The target is a DUF1801 domain-containing protein from a Planctomycetaceae bacterium. The site spans helices and adjoining loop residues, with both charged and hydrophobic side chains.

Target sequence: MPTKKRPVKSAASEQPKRCEHDDSAAVSKYLEETDHPMKSVMESIRSAIVKSDRRITEGIKWNSPSFYLCGWFATMNLRSKESIVLVLHHGAKVKKESRLSETINDPSKLLKWLAADRATITFTSAEDFTKRRKALIAVIKQWADYQFASAQQV

Starting nanobody, numbered sequentially along its chain: QVQLQESGGGSVQAGGSLRLSCVASGSVSSISLEDWYRQAPGKQRELVAGIFSTGIIFYGDFVKGRFTISRDNAKNTVYLQMDSLKPEDTAVYYCAAQTFSRDSTDYFYWGHGTQVTVSS

All structures and binding effects here, however believable, come from computation and not from measurement. Every substitution is in the binder, and each round is built on and compared with the running best, initially the starting nanobody.

## Round 1

Q: Binder Phe52 rests against target Asp145 and Phe148, and binder Ser101 forms a backbone hydrogen bond with target Arg54. What does F52Y + S101W do?

A: The variant ranks lower and is dropped. It has no reliable pose, so crowding by either larger side chain is only a guess.

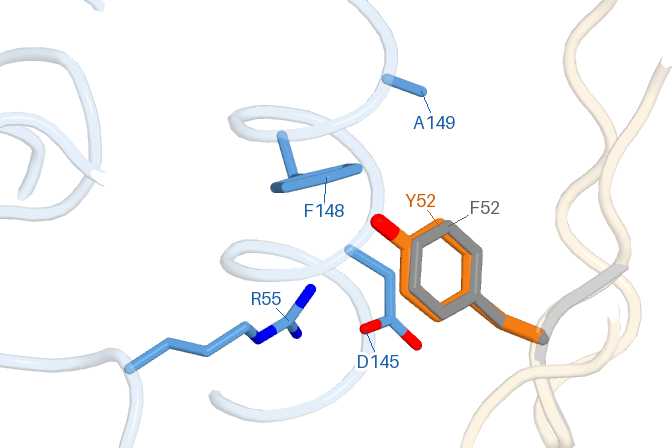
F52Y is overlaid on the earlier pose near target Asp145 and Phe148, with the old side chain gray, the new one orange and target residues blue. Each close-up shows one of several predicted models, with close polar atoms joined by dashes; a bond that most other predictions lack is treated as absent in the text.

## Round 2

Q: In CDR3, Thr99 grazes target Arg54 and Ser104 makes a backbone hydrogen bond with it. How does T99N + S104D fare?

A: Computed binding goes up, making this the running best. The pose shifts, Asn99 gains a backbone hydrogen bond with Arg54, Asp104 retains one, and binder Tyr37 reaches target Ala11. The added bond may help, as may negative charge near the arginine.

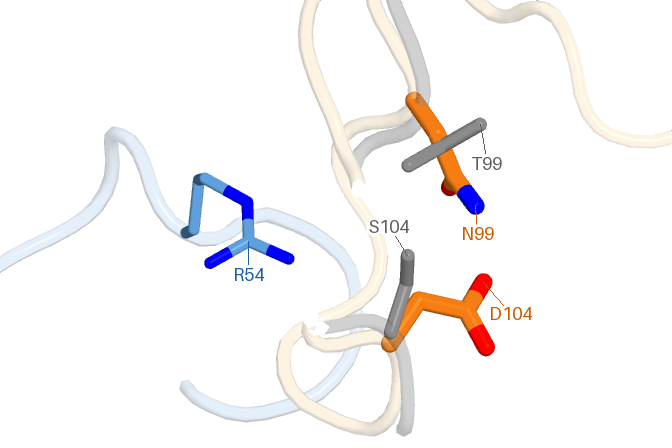
T99N and S104D are shown with target Arg54.

## Round 3

Q: Binder Thr54 contacts target Lys141 and Gln142 and hydrogen-bonds to Asp145, while binder Asn99 bonds with target Arg54. What follows from T54E + N99R?

A: Predicted affinity is far lower, with no dependable pose, and the pair is discarded. Repulsion is plausible at both positions: glutamate would sit near Asp145, and arginine near Arg54.

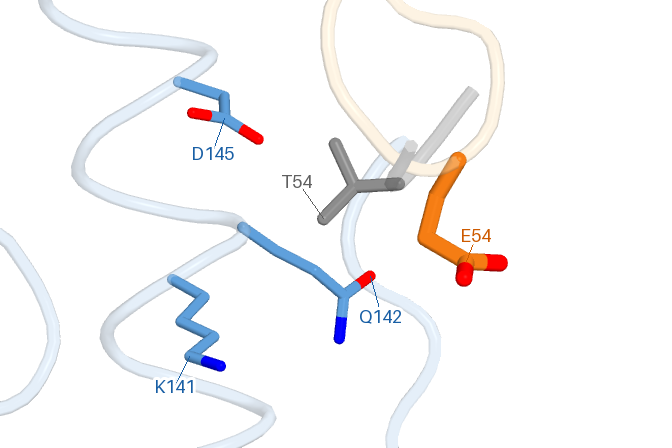
T54E is overlaid on the earlier pose beside target Lys141, Gln142 and Asp145.

## Round 4

Q: Binder Phe58 covers target Phe148, Ala149 and Gln152. Phe100 lies against target Asp53 and Arg55, its backbone paired with Arg54, and Tyr109 touches target Lys5. What about F58N + F100G + Y109L?

A: This design ranks far lower and is set aside. Its placement is uncertain, but losing three aromatic rings probably removes much contact surface.

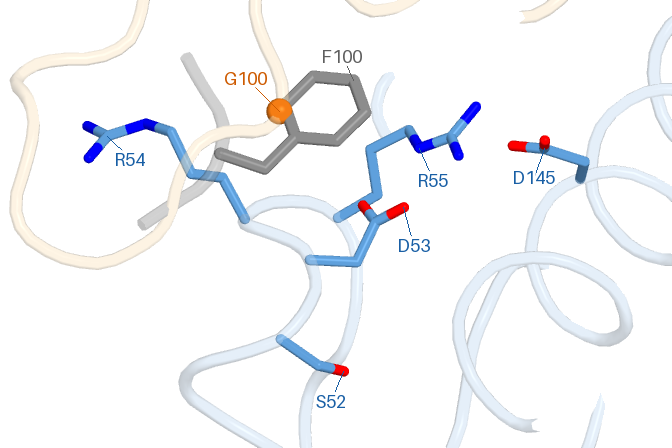
F100G is shown with target Ser52, Asp53, Arg54, Arg55 and Asp145.

## Round 5

Q: Neither Ser32 nor Leu33 in CDR1 touches the target consistently. Does S32D + L33S matter?

A: The variant is predicted to bind more tightly and becomes the running best. Asp32 forms a salt bridge with target Lys141, a likely contributor, while Ser33 makes no lasting contact. As the pose shifts, binder Arg102 gains a backbone hydrogen bond with target Lys51, and binder Ile56 leaves target Gln142.

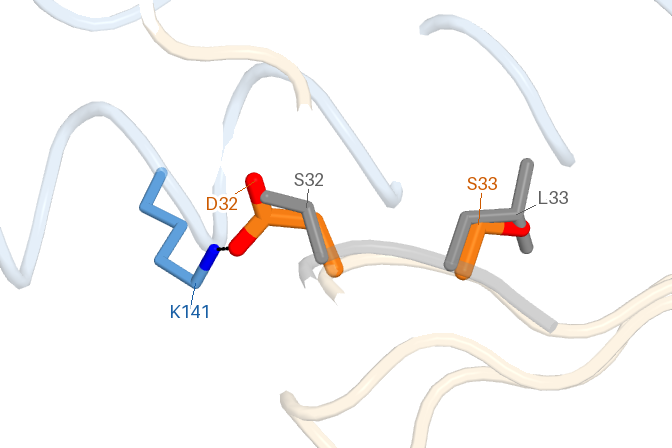
S32D and L33S are shown with target Lys141.

## Round 6

Q: Binder Phe58 covers the target's Phe148 patch. Binder Arg102 lies along target Val50, Lys51 and Arg54 and hydrogen-bonds to their backbone and that of Ile56, though it sits near the like-charged Arg18. What does F58I + R102G do?

A: Computed binding goes down sharply, no trustworthy pose emerges, and neither substitution is kept. Glycine cannot supply arginine's side-chain bonds, and isoleucine may cover less than the ring did.

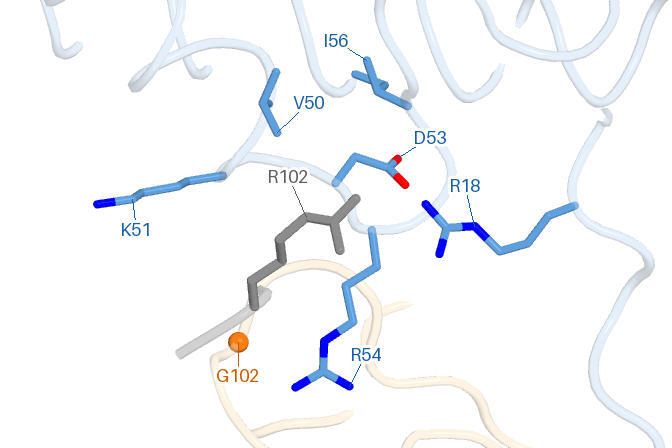
R102G is shown with target Arg18, Val50, Lys51, Asp53, Arg54 and Ile56.

## Round 7

Q: Binder Ile56 nestles against target Thr103, Asp145 and Tyr146, and binder Tyr107 leans on target Arg54. How does I56Y + Y107W compare?

A: It ranks lower, so the running best stands. In a shifted pose, Tyr56 adds a hydrogen bond to Thr103 and contact with Gln142, Trp107 still meets Arg54, and binder Thr54 settles against Asp145. These contacts do not explain the decline.

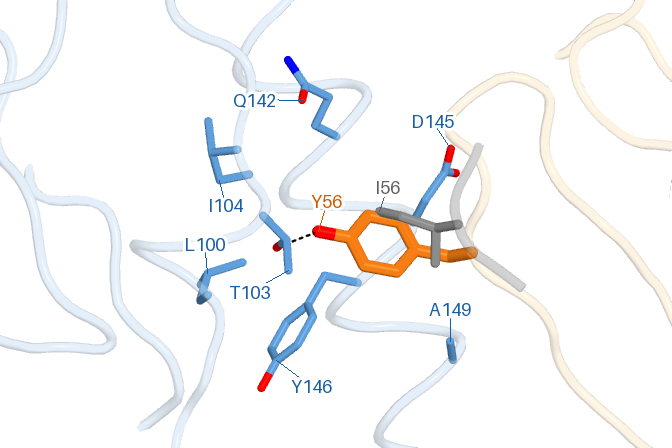
I56Y is shown among target residues including Thr103, Gln142, Asp145 and Tyr146.

## Round 8

Q: Binder Phe58 sits on target Phe148, Ala149 and Gln152, while Tyr59 only brushes Gln152. What comes of F58W + Y59K?

A: Predicted affinity is lower, and the pair is dropped. The pose moves, yet both new residues keep the same partners, leaving the cause unclear.

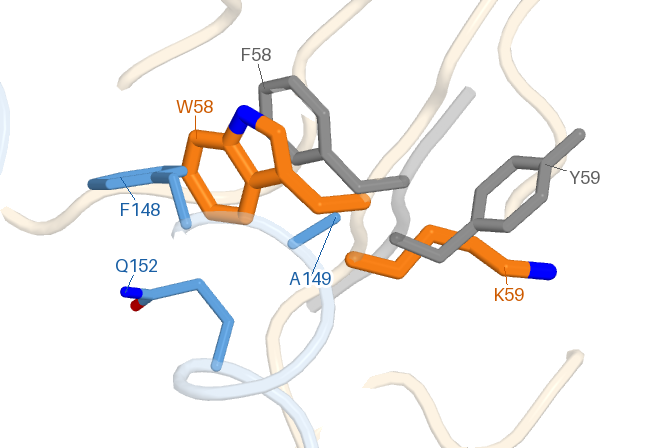
F58W and Y59K are shown with target Phe148, Ala149 and Gln152.

## Round 9

Q: Binder Asp32 pairs with target Lys141, Phe58 covers the Phe148 patch, and Tyr59 skims target Gln152. What does D32R + F58N + Y59W do?

A: The design is predicted to bind far more weakly and is discarded. Arg32 trades Lys141 for salt bridges with target Asp53 and Asp145, but approaches the positive Arg55. Asn58 touches only Ala149, and Trp59 grazes Gln153. The pose shifts, and binder Asn99 and Arg102 lose hydrogen bonds with target Arg54. These losses apparently outweigh the new salt bridges.

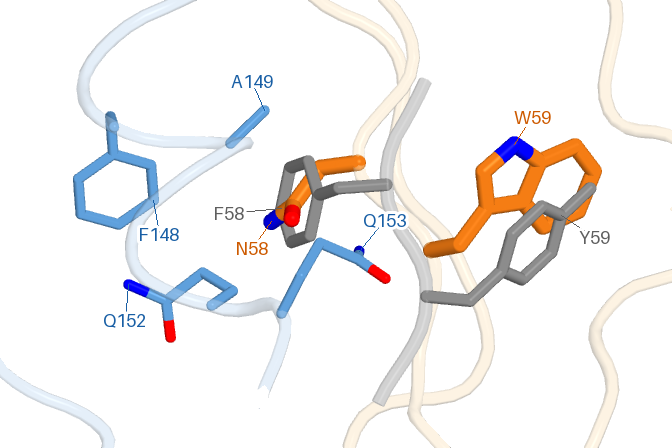
F58N and Y59W are shown with target Phe148, Ala149, Gln152 and Gln153.

## Round 10

Q: Binder Glu34 and Asp106 have no regular target partners, and Ser101 has a backbone hydrogen bond with target Arg54. How does E34T + S101A + D106K fare?

A: It ranks higher and takes over as the running best. The pose shifts, Ala101 keeps the bond, and Thr34 and Lys106 remain without stable partners. The serine hydroxyl seems dispensable, but the contacts leave the gain unexplained.

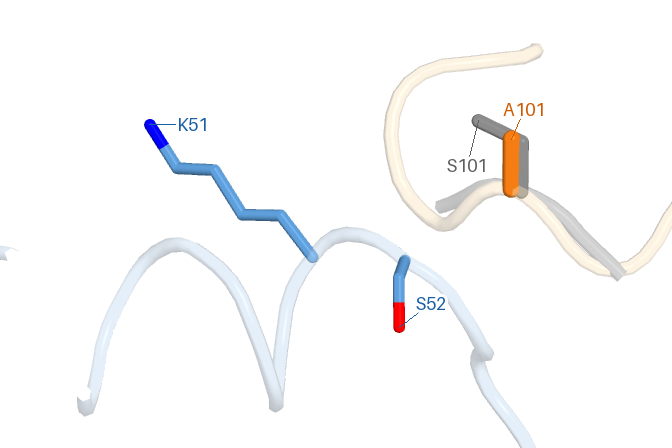
S101A is shown with target Lys51 and Ser52.

## Round 11

Q: Binder Ala101 bonds with target Arg54 through the backbone, and Tyr107 rests against the same arginine. What about A101I + Y107D?

A: Computed binding goes down, and neither is kept. Ile101 retains the bond and adds contact with target Ser52, while Asp107 stays against Arg54 and forms a salt bridge. Extra bulk at 101 or the missing ring at 107 may cost more than these additions supply.

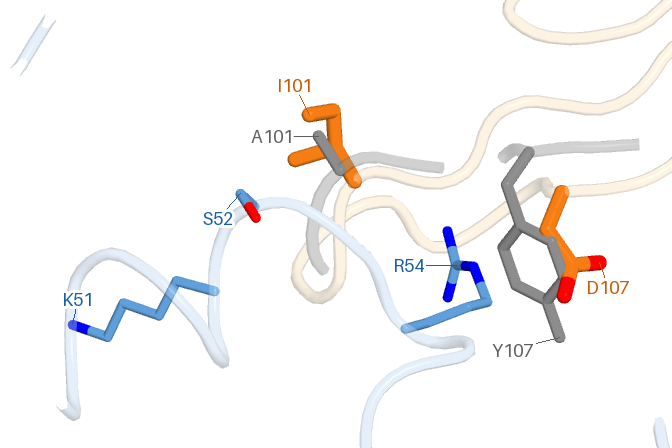
A101I and Y107D are shown with target Lys51, Ser52 and Arg54.

## Round 12

Q: Binder Phe52 meets target Asp145 and Phe148, Asn99 bonds with target Arg54, and Asp103 lightly touches target Lys51. What does F52L + N99G + D103E do?

A: Predicted affinity is much lower, leaving the running best unchanged. No pose is convincing. Leucine may fit less well than the flat ring, or glycine may loosen CDR3.

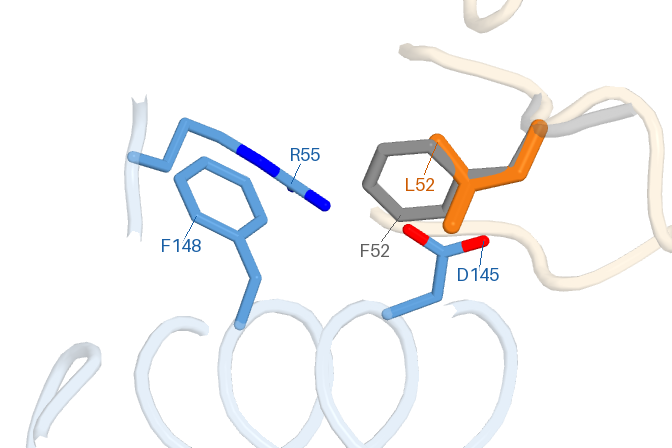
F52L is overlaid on the earlier pose near target Arg55, Asp145 and Phe148.

## Round 13

Q: Binder Asp32 pairs with target Lys141, and Arg102 hydrogen-bonds to the target backbone from Val50 to Ile56. What follows from D32Y + R102N?

A: The variant ranks far lower, cannot be placed with confidence, and is dropped. Tyrosine lacks the charge for the salt bridge, and asparagine is probably too short to replace arginine's bonds.

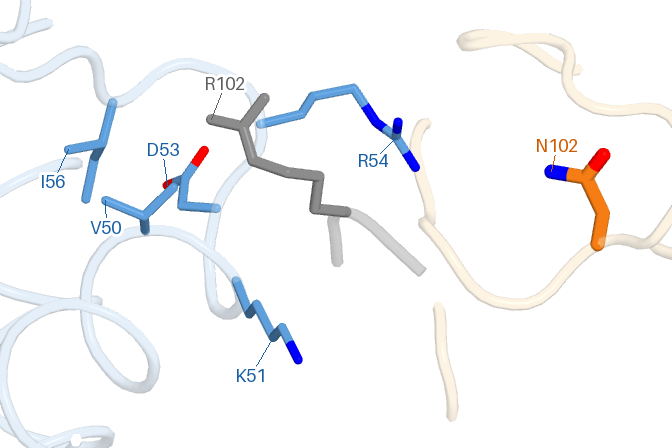
R102N is overlaid on the earlier pose beside target Val50, Lys51, Asp53, Arg54 and Ile56.

## Round 14

Q: In CDR2, Phe52 meets target Asp145 and Phe148, Thr54 touches target Lys141 and Gln142 and bonds to Asp145, and Ile57 grazes target Ala149. How does F52N + T54S + I57S compare?

A: It is predicted to bind much more weakly and is set aside. The pose is unresolved, but all three substitutions remove nonpolar surface, which may weaken packing against the helix.

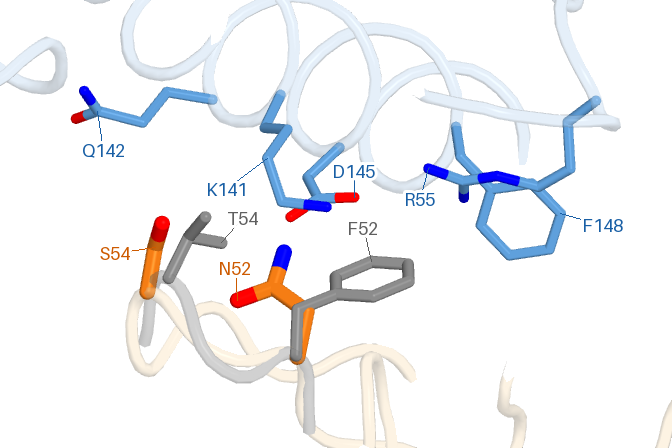
F52N and T54S are overlaid on the earlier pose near target Lys141, Gln142, Asp145 and Phe148.

## Round 15

Q: Binder Phe58 covers the Phe148 patch, Phe100 lies against target Asp53 and Arg55, and both Phe100 and Asp104 make backbone hydrogen bonds with target Arg54. What does F58M + F100Y + D104M do?

A: Computed binding goes down steeply, with no credible pose, and the variant is discarded. The lost ring, added hydroxyl or removed charge could each be responsible.

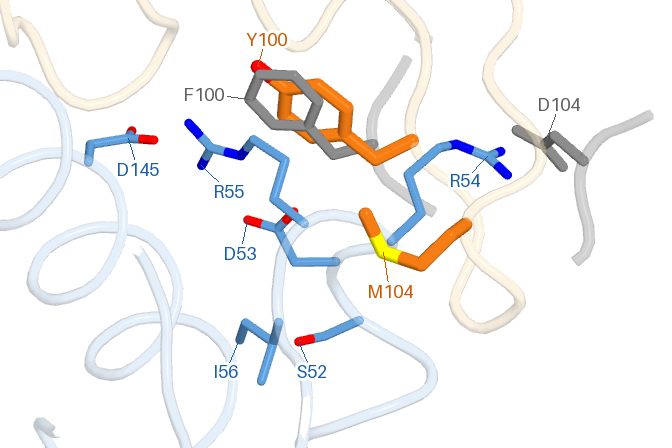
F100Y and D104M are overlaid on the earlier pose near target Asp53, Arg54 and Arg55.

## What the predictions favor

The best design comes from round 10 and carries S32D + L33S + E34T + T99N + S101A + S104D + D106K. It ranks far higher than the start, with a confidently modelled interface.

Final sequence: QVQLQESGGGSVQAGGSLRLSCVASGSVSSIDSTDWYRQAPGKQRELVAGIFSTGIIFYGDFVKGRFTISRDNAKNTVYLQMDSLKPEDTAVYYCAAQNFARDDTKYFYWGHGTQVTVSS

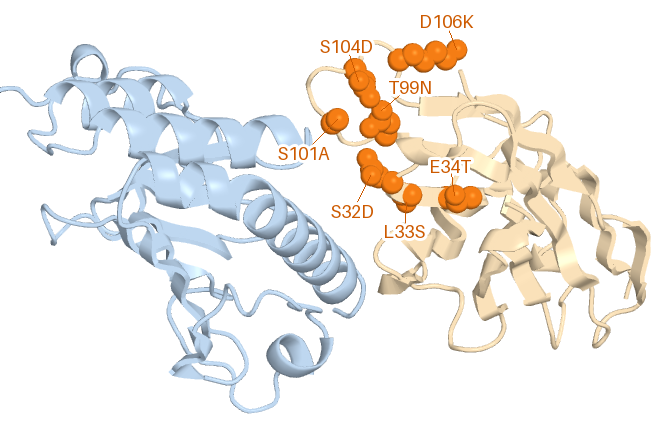
The final complex shows the target in pale blue, the binder in pale orange and the changed side chains as orange spheres.

Because substitutions come in groups, individual preferences are inferences. Against the target's Lys141 to Gln152 stretch, the predictions favor an acidic binder residue at 32, phenylalanines at 52 and 58, threonine at 54 to bond with Asp145, and isoleucine at 56.

Around target Arg54, they favor a CDR3 that makes backbone hydrogen bonds through Asn99, Phe100, a small residue at 101 and Asp104. Binder Arg102 supplies a long hydrogen-bond donor for the target backbone, and Tyr107 lays a ring against Arg54.

They argue against replacing the interface phenylalanines, even with other aromatics, shortening Arg102, removing the acid at 32, or placing like charges together. Extra contacts alone do not ensure higher predicted affinity.